How can a small protein hold on to a surface where oily and charged groups lie side by side? This site mixed exposed phenylalanines, methionine and proline with arginines and carboxylates, so covering a nonpolar patch risked stripping water from a neighboring charge. The target was an ABC transporter ATPase from a Crocinitomicaceae bacterium, possibly a single domain of it. All structures and binding effects described here were computed, not measured.

The target sequence was: MIFKDFLPHSRIWLFISESPIENEKQLEIQHNFSNFSNKWKSHGEKLNGVLKIAYDKLIVIGVKQQNLCGRSVDGLMRFVRELDENVQLDLLNRNRLGYLVDGTLSTFHFNQIELLAKDGRINDNTLITNNFIQTNDQELFVSLSHSPFGTAVFS

The starting minibinder, 63 residues long, was: MRAENLSREERRRARRRIRRLKFSIEYLERMLREQGRSEDNRRKIELARDVIKFLEKLERRLE

Folding the sequences together gives this model.
Amino acid sequence: MIFKDFLPHSRIWLFISESPIENEKQLEIQHNFSNFSNKWKSHGEKLNGVLKIAYDKLIVIGVKQQNLCGRSVDGLMRFVRELDENVQLDLLNRNRLGYLVDGTLSTFHFNQIELLAKDGRINDNTLITNNFIQTNDQELFVSLSHSPFGTAVFS
Amino acid sequence: MRAENLSREERRRARRRIRRLKFSIEYLERMLREQGRSEDNRRKIELARDVIKFLEKLERRLE
Repeated sequence: MIFKDFLPHSRIWLFISESPIENEKQLEIQHNFSNFSNKWKSHGEKLNGVLKIAYDKLIVIGVKQQNLCGRSVDGLMRFVRELDENVQLDLLNRNRLGYLVDGTLSTFHFNQIELLAKDGRINDNTLITNNFIQTNDQELFVSLSHSPFGTAVFS
Repeated sequence: MRAENLSREERRRARRRIRRLKFSIEYLERMLREQGRSEDNRRKIELARDVIKFLEKLERRLE
């Protein structure tokens, strides 16, 4: 469970910063999310949202409630877009992935996988970010071999 | 592992794996489209399409 107090199928969103998020920016992000979360509703009912920052680059957002309407999801996406305009971390880049080596998260575009593998920087066992994550019971990271990109190392 | 160094059987096995992965991603794309037209779903659908194109390129290199 990414958030232990939430249900297995609670919704999860993952955003990946281009650069490490400085401590001051991390506090700003938490503050801005707190303000958003206090007004975040679905069908007139307040949602219980949490934001976690991991490896200085991952923004992980969860919501306790399961029955989000599309308007509520669009509200979260608007929040992230407005946040990104202020902090300029390129959070909405859909093609940014991360790989984890010795506790350090490095970012890449998925079309760089062949080069990274050739240079020995990643292999089948390297953990990469789960960019298709949807729910609390999924993992933030999967091995390259268990991801859609696992066949790229054949090249 | 380079395609030039793979046997015919290894290349066929790799292409078959790519087709299974592509089918799985296409299924995920369909599920996301059925969930509705949120901006979050659109981002994931676009990523899925880009991944499918990547897999197709890789598959052609193994022919």

The binder laid two helices against the site. Each mutant was made from the best design so far, which we will call the template, and compared with it.

## Position 46

We began with Glu46→Gly in the binder's second helix, where the glutamate lay against the target's Arg94 and formed a salt bridge with it. The predicted affinity went up, and this mutant became the template.

Glycine only grazed Arg94, and the binder's Arg43 lost contact with the target's Met77. The contacts did not explain the gain. An exposed salt bridge can be worth little once the cost of displacing water is paid, and perhaps that applied here.

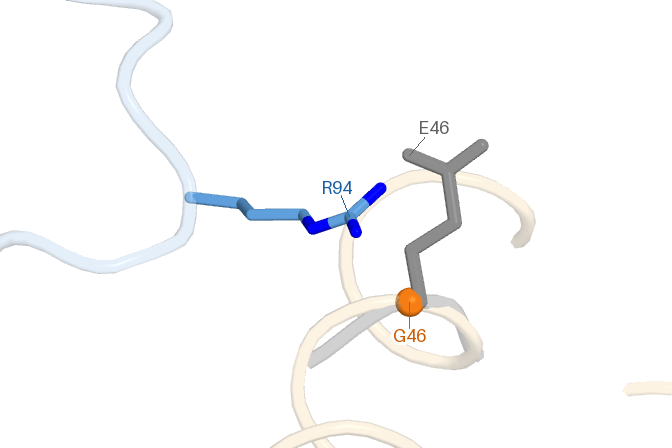
Glu46→Gly beside the target's Arg94, with the old side chain in gray, the new one in orange and target residues in blue. The close-ups each come from a single predicted structure, whose polar contacts are dashed; the text goes by what most predictions agree on, which may be fewer bonds.

## Positions 18, 21 and 40

Next came Ile18→Leu/Leu21→Ile/Asp40→Ala. In the first helix, Ile18 touched the target's Thr151, and Leu21 touched Pro148 and Thr151. In the second, Asp40 paired with the target's Arg11, hydrogen-bonded to Trp13, and rested against Trp13 and Met77. Relative to the template, the predicted interaction was weaker.

Leu18 met the target's Ala152 instead, Ile21 kept only Pro148, and Ala40 kept only Met77. Losing the aspartate's polar contacts was a plausible cause, but so was the altered packing around Thr151.

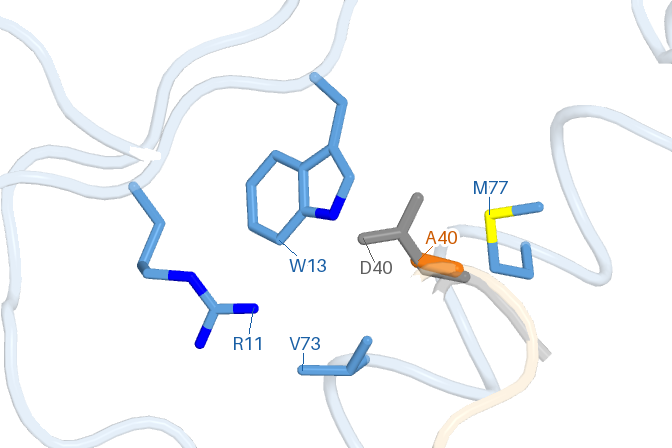
Asp40→Ala with the target's Arg11, Trp13, Val73 and Met77.

## Position 40

Asp40→Ser changed only that aspartate, the partner of the target's Arg11, Trp13 and Met77. With this substitution, binding was expected to be poorer.

Serine preserved the hydrogen bond to Trp13 and the contact with Met77, but the salt bridge was gone. New contacts between the binder's Lys44 and the target's Gln134 did not compensate, suggesting that a polar link to Arg11 mattered.

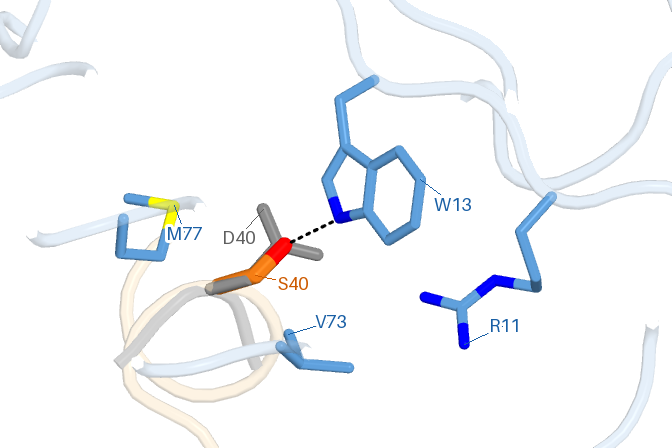
Asp40→Ser with the target's Arg11, Trp13, Val73 and Met77.

## Positions 43, 48 and 55

Arg43→Gln/Ala48→Met/Leu55→Arg altered three places along the second helix. Arg43 lay against the target's Phe15 and Leu92, Ala48 against Phe132, and Leu55 just brushed Pro148. In the model, this mutant appeared to bind far less tightly.

It could not be placed reliably on the target. Methionine may have crowded Phe132, or arginine may have brought charge too near a nonpolar patch, but the effects could not be separated.

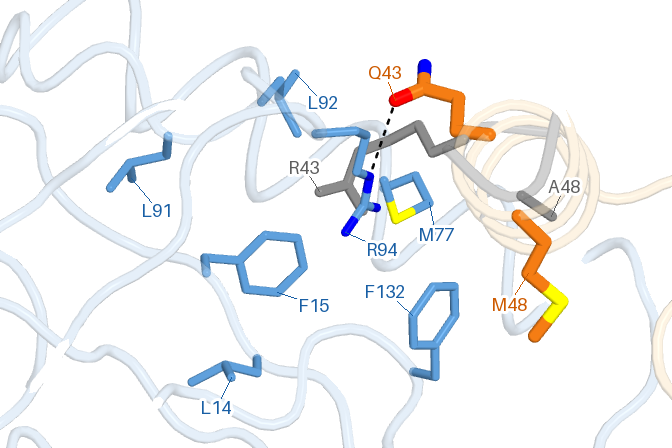
Arg43→Gln/Ala48→Met with target residues including Phe15, Leu92 and Phe132.

## Positions 40 and 54

Asp40→Asn/Phe54→Arg replaced the binder's salt-bridge partner for Arg11 along with a ring that sat against the target's Phe110, Phe149 and Ala152. The predicted affinity fell sharply.

No trustworthy arrangement of the complex emerged. Asparagine lacks the charge that attracted the target's Arg11, while arginine would put a charge among nonpolar groups. Either could have contributed.

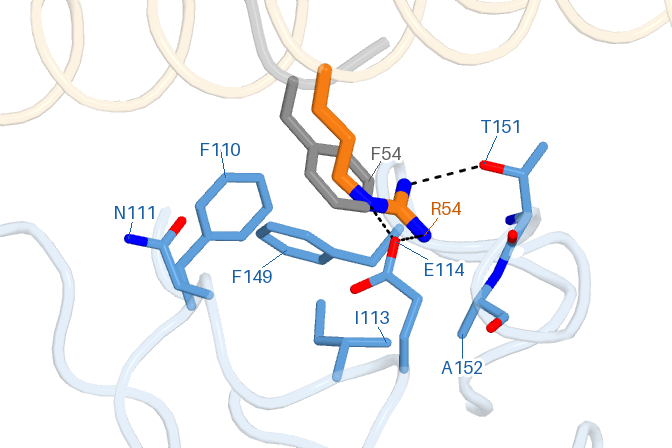
Phe54→Arg with target residues including Phe110, Phe149 and Ala152.

## Positions 17, 32 and 54

In Arg17→Val/Leu32→Gln/Phe54→Tyr, the original arginine hydrogen-bonded to the backbone of the target's Ser145 and touched Thr151. Leu32 skimmed the target's Gln134, and Phe54 occupied the patch around Phe110. These substitutions made the modelled interaction weaker than the template's.

Tyr54 touched the target's Phe110 and Asn111 and hydrogen-bonded to Glu114. Val17 touched Pro148, and Gln32 found no lasting partner. The binder also shifted, pulling its Ile25 off Pro148 and its Leu28 off Phe132. One new hydrogen bond probably could not repay the loss of another plus that packing.

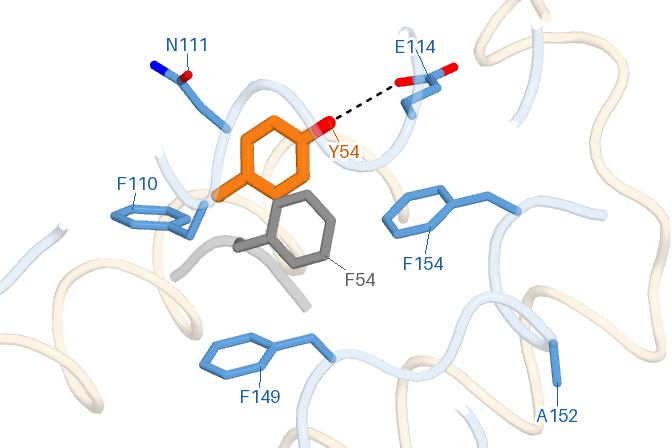
Phe54→Tyr with target residues including Phe110, Asn111 and Glu114.

## Position 43

Arg43→Phe put an aromatic ring where the arginine had leaned on the target's Phe15 and Leu92. Binding was predicted to be comparable, so the template stayed.

The ring lay along the target's Leu92, Asn93 and Arg94. Apparently this position did not need a positive charge, and one packing surface could stand in for another.

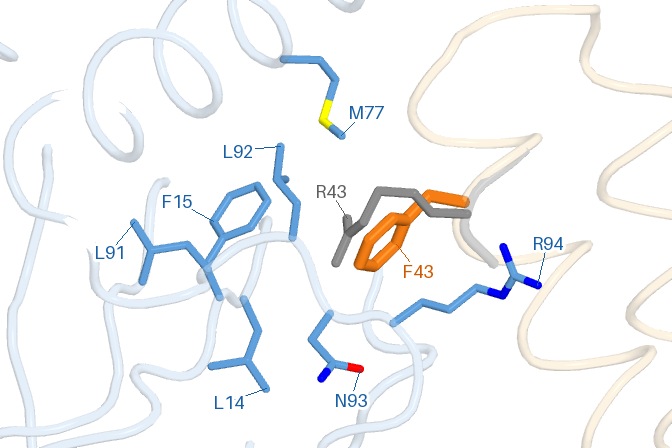
Arg43→Phe with target residues including Phe15, Leu92, Asn93 and Arg94.

## Positions 39 and 50

Glu39→Trp/Asp50→Asn removed two acids from the second helix. Glu39 formed a salt bridge with the target's Arg81 and touched Met77, while Asp50 formed one with Arg94 and touched Phe110. The mutant appeared, by prediction, to bind about as tightly, and it was not adopted.

Trp39 spread over the target's Met77, Arg81 and Leu92. Asn50 kept Phe110 and hydrogen-bonded to Asn95. Those contacts may have offset the missing salt bridges and the binder's loss of the Asp40 hydrogen bond to Trp13.

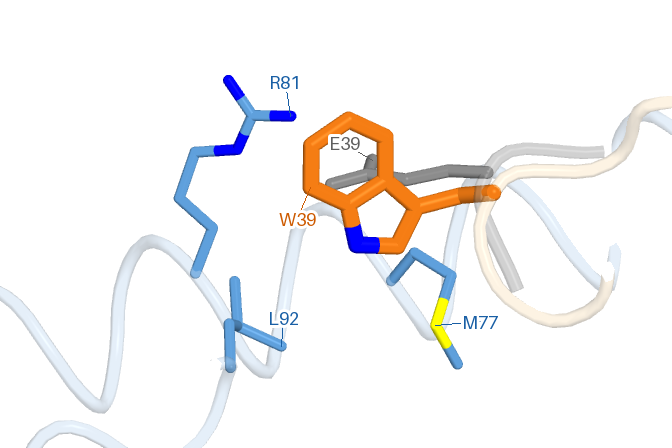
Glu39→Trp with the target's Met77, Arg81 and Leu92.

## Positions 48 and 61

We then had Ala48→Val/Arg61→Phe. The alanine's methyl group touched the target's Phe132, and the arginine, near the end of the second helix, paired with Glu114. Computed affinity dropped steeply.

The binder's position became uncertain. Both mutants that enlarged Ala48 had now fared much worse, hinting at little room beside Phe132. Neither isolated that change, however, and this one also gave up a salt bridge.

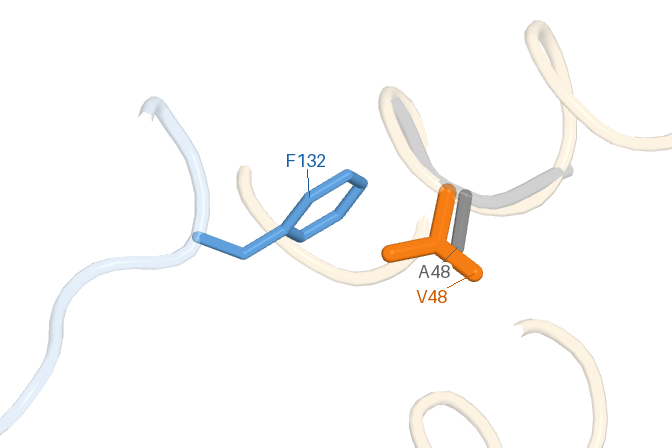
Ala48→Val laid onto the template's pose, beside the target's Phe132.

## Positions 21, 39 and 44

Leu21→Ile/Glu39→Ala/Lys44→Leu reached across both helices. Leu21 covered the target's Pro148 and Thr151, and Glu39 engaged Met77 and Arg81. Lys44 hydrogen-bonded to the backbone of the target's Ile133 but sat near the like charge of Arg11. Compared with the template, the predicted interaction weakened.

There was no dependable structure from which to read new contacts. Isoleucine at 21 had now appeared in two weaker mutants, and alanine at 39 offered little to replace glutamate, but no single substitution could be blamed.

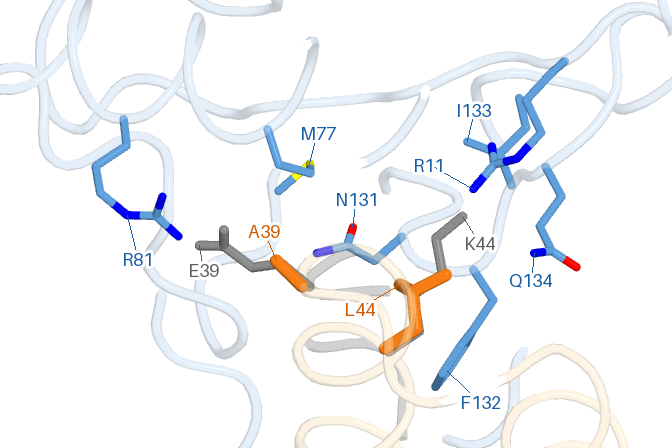
Glu39→Ala/Lys44→Leu with target residues including Arg11, Met77, Arg81 and Ile133.

## Positions 39 and 46

Glu39→Trp/Gly46→Asp changed the glutamate facing the target's Met77 and Arg81, and the glycine that hardly reached Arg94. The model pointed to poorer binding.

Trp39 touched the target's Met77, Arg78 and Arg81. Asp46 lay against Arg94 without forming a salt bridge, and the binder's Phe54 and Leu58 both left the target's Ala152. Since Trp39 had been tolerated in another pairing, suspicion fell on restoring an acid at 46, though this was only an inference.

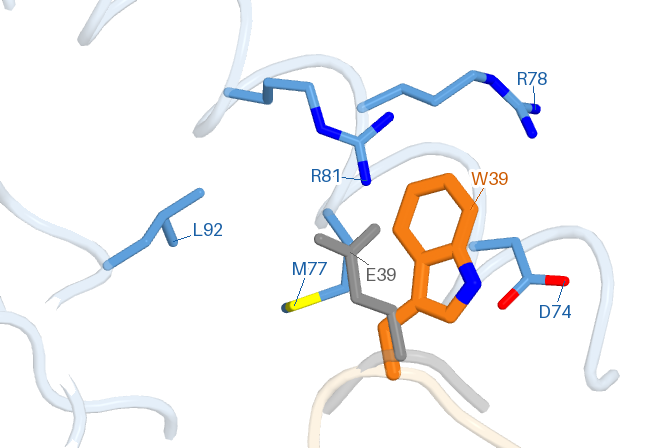
Glu39→Trp with target residues including Met77, Arg78 and Arg81.

## Positions 14 and 51

Ala14→Ile/Val51→Thr changed one residue in each helix. Ala14 rested on the target's Phe154, and Val51 on Phe149. With these substitutions, the binder was predicted to hold on less tightly.

Its placement could not be trusted. Threonine resembles valine in shape but would present a hydroxyl to a nonpolar ring, and isoleucine might have been too bulky beside Phe154. Both explanations remained open.

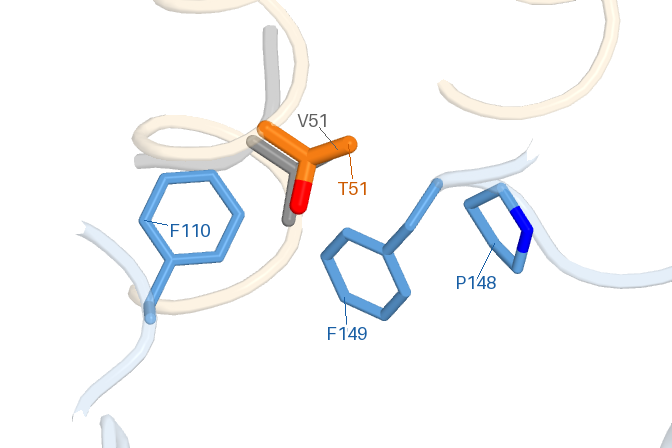
Val51→Thr with the target's Phe110, Pro148 and Phe149.

## Positions 3 and 38

Ala3→Ile/Ser38→Thr involved two loop residues. Ala3 had no persistent target contact, and Ser38, between the helices, lightly touched the target's Val73 and Asp74. Predicted affinity rose, and the mutant became the new template.

Thr38 settled against the target's Gly70 and Val73, while Ile3 only brushed Glu114. The binder's Leu58 also gained contact with Phe154. Threonine's extra methyl group offered a reasonable explanation, although neither substitution was tried alone.

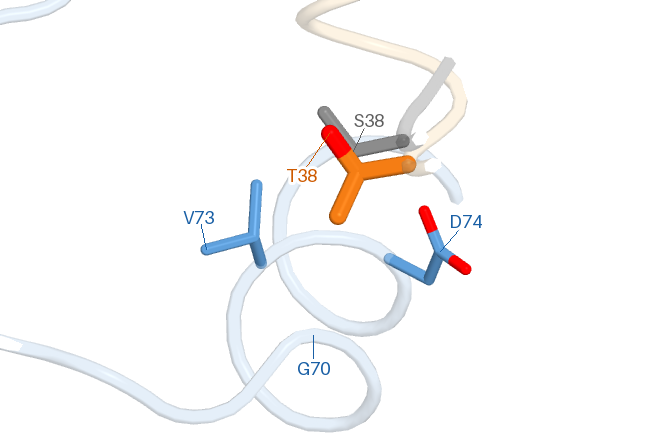
Ser38→Thr with the target's Gly70, Val73 and Asp74.

## Positions 44 and 55

Lys44→Met/Leu55→Trp replaced the lysine between the target's Arg11 and the Ile133 backbone, and a leucine just within reach of Pro148 and Thr151. Against the new template, the computed interaction was weaker.

Met44 touched the target's Phe132, and Trp55 covered Pro148 and Phe149. Elsewhere, the binder's Met1 left Phe154 and its Arg43 left Leu92. The large tryptophan may have disturbed the fit, but the mix of gains and losses gave no clear answer.

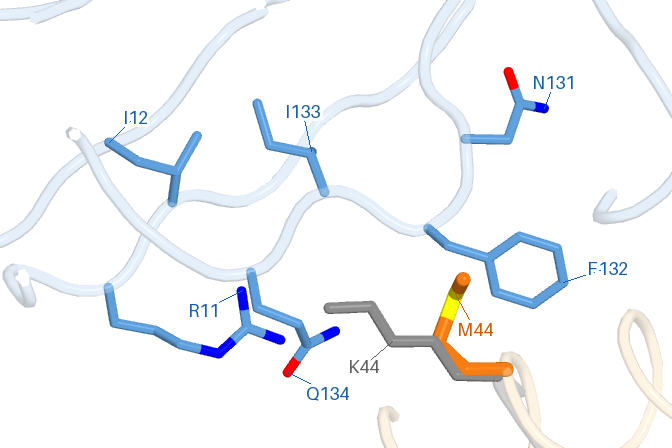
Lys44→Met with target residues including Arg11, Phe132 and Ile133.

## Positions 47 and 58

Leu47→Thr/Leu58→Phe changed two leucines in the second helix. Leu47 spanned the target's Phe110 and Phe132, and Leu58 touched Thr151, Ala152 and Phe154. Binding was expected to be poorer with this pair.

Thr47 hydrogen-bonded to the backbone of the target's Arg94 and kept Phe132, but lost Phe110. Phe58 abandoned the leucine's partners and merely skimmed Glu114. Lost nonpolar packing at both places was the likely cost.

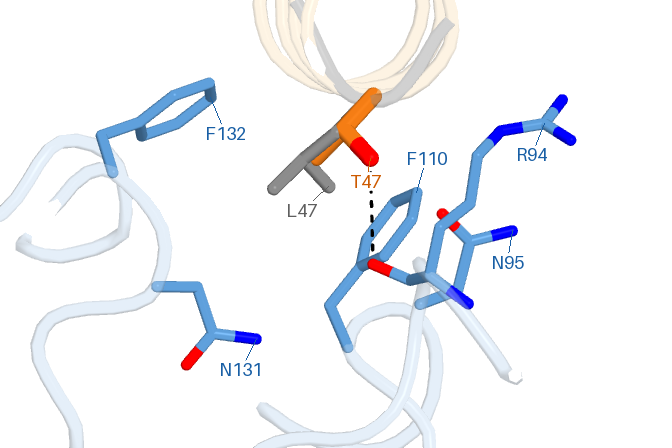
Leu47→Thr with target residues including Arg94, Phe110 and Phe132.

## Positions 42, 43 and 44

Arg42→Lys/Arg43→Phe/Lys44→Leu changed three consecutive basic residues. Arg42 had no regular partner, Arg43 touched the target's Met77 and Leu92, and Lys44 bonded to the Ile133 backbone close to Arg11. This mutant appeared to bind more tightly in the model, and it became the template.

Lys42 remained unengaged, Phe43 lay on the target's Leu92 and Arg94, and Leu44 met Phe132 and Gln134. The binder's Gln35 gained a hydrogen bond to Gln134. Trading charge repulsion for packing may have helped. Yet Phe43 alone had been neutral, and nonpolar residues at 44 had appeared in two weaker mutants, so the credit belonged to the combination.

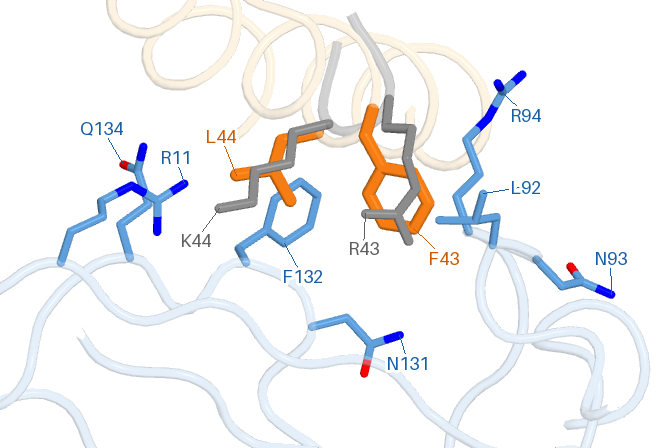
Arg43→Phe/Lys44→Leu with target residues including Arg11, Leu92, Arg94, Phe132 and Gln134.

## Positions 6, 28 and 40

In Leu6→Met/Leu28→Lys/Asp40→Ser, the two leucines had touched the target's Phe154 and Phe132, respectively. Asp40 had engaged Arg11, Trp13, Val73 and Met77. Predicted affinity stayed about level, and the template was retained.

Met6 made no sustained contact, while Lys28 still lay against Phe132. Ser40 kept Met77 and this time hydrogen-bonded to both Arg11 and Trp13. Preserving a link to Arg11 might explain why serine was tolerated here and not earlier, though the surrounding sequence also differed.

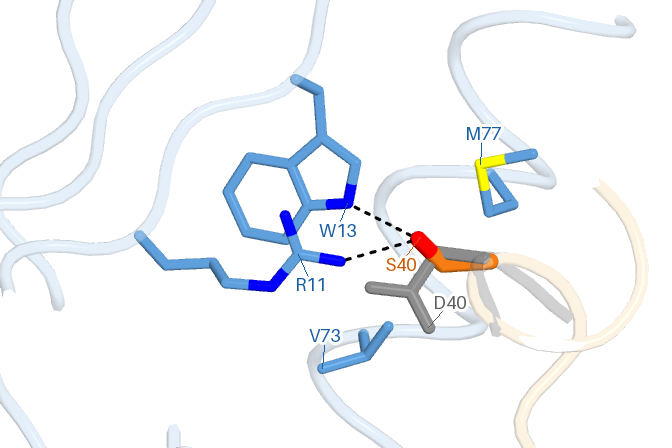
Asp40→Ser with the target's Arg11, Trp13, Val73 and Met77.

## The design and its target

The best design carried Ala3→Ile/Ser38→Thr/Arg42→Lys/Arg43→Phe/Lys44→Leu/Glu46→Gly. It was predicted to bind far better than the starting design, with a confidently modelled interface.

Its sequence was: MRIENLSREERRRARRRIRRLKFSIEYLERMLREQGRTEDNKFLIGLARDVIKFLEKLERRLE

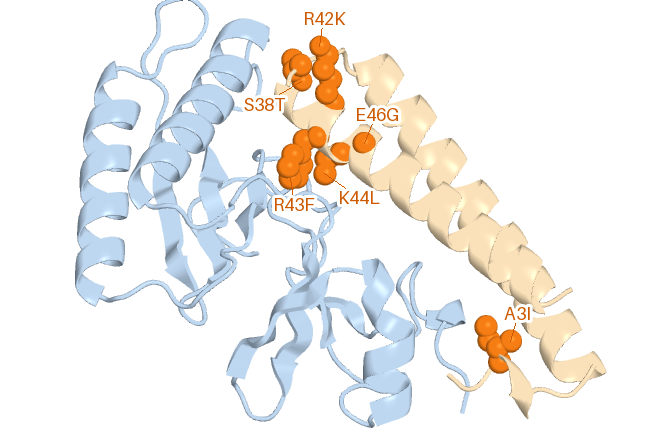
The whole final complex, with the target in pale blue, the binder in pale orange and side chains that differ from the start as orange spheres.

So what did this target want? The predictions favored a nonpolar face, with the binder's Leu47, Val51 and Phe54 around the target's Phe110, Ala48 on Phe132, Leu21 on Pro148 and Thr151, and Leu58 on Ala152. Mutants that put bulkier, differently branched or polar side chains at these positions fared worse, though always with other substitutions present.

Around that face, the predictions favored a polar group at binder position 40 that reached both Arg11 and Trp13, most reliably aspartate. The best design also kept its Arg17 bonded to the target's Ser145 backbone and its Arg61 paired with Glu114. Threonine at 38 and the Phe43/Leu44 pair added packing within favored combinations, while the acids at 39 and 50 could be exchanged together for tryptophan and asparagine. At 46, glycine was preferred to an acid. Above all, the predictions argued against giving up well-fitted nonpolar packing for an extra polar contact or a larger side chain.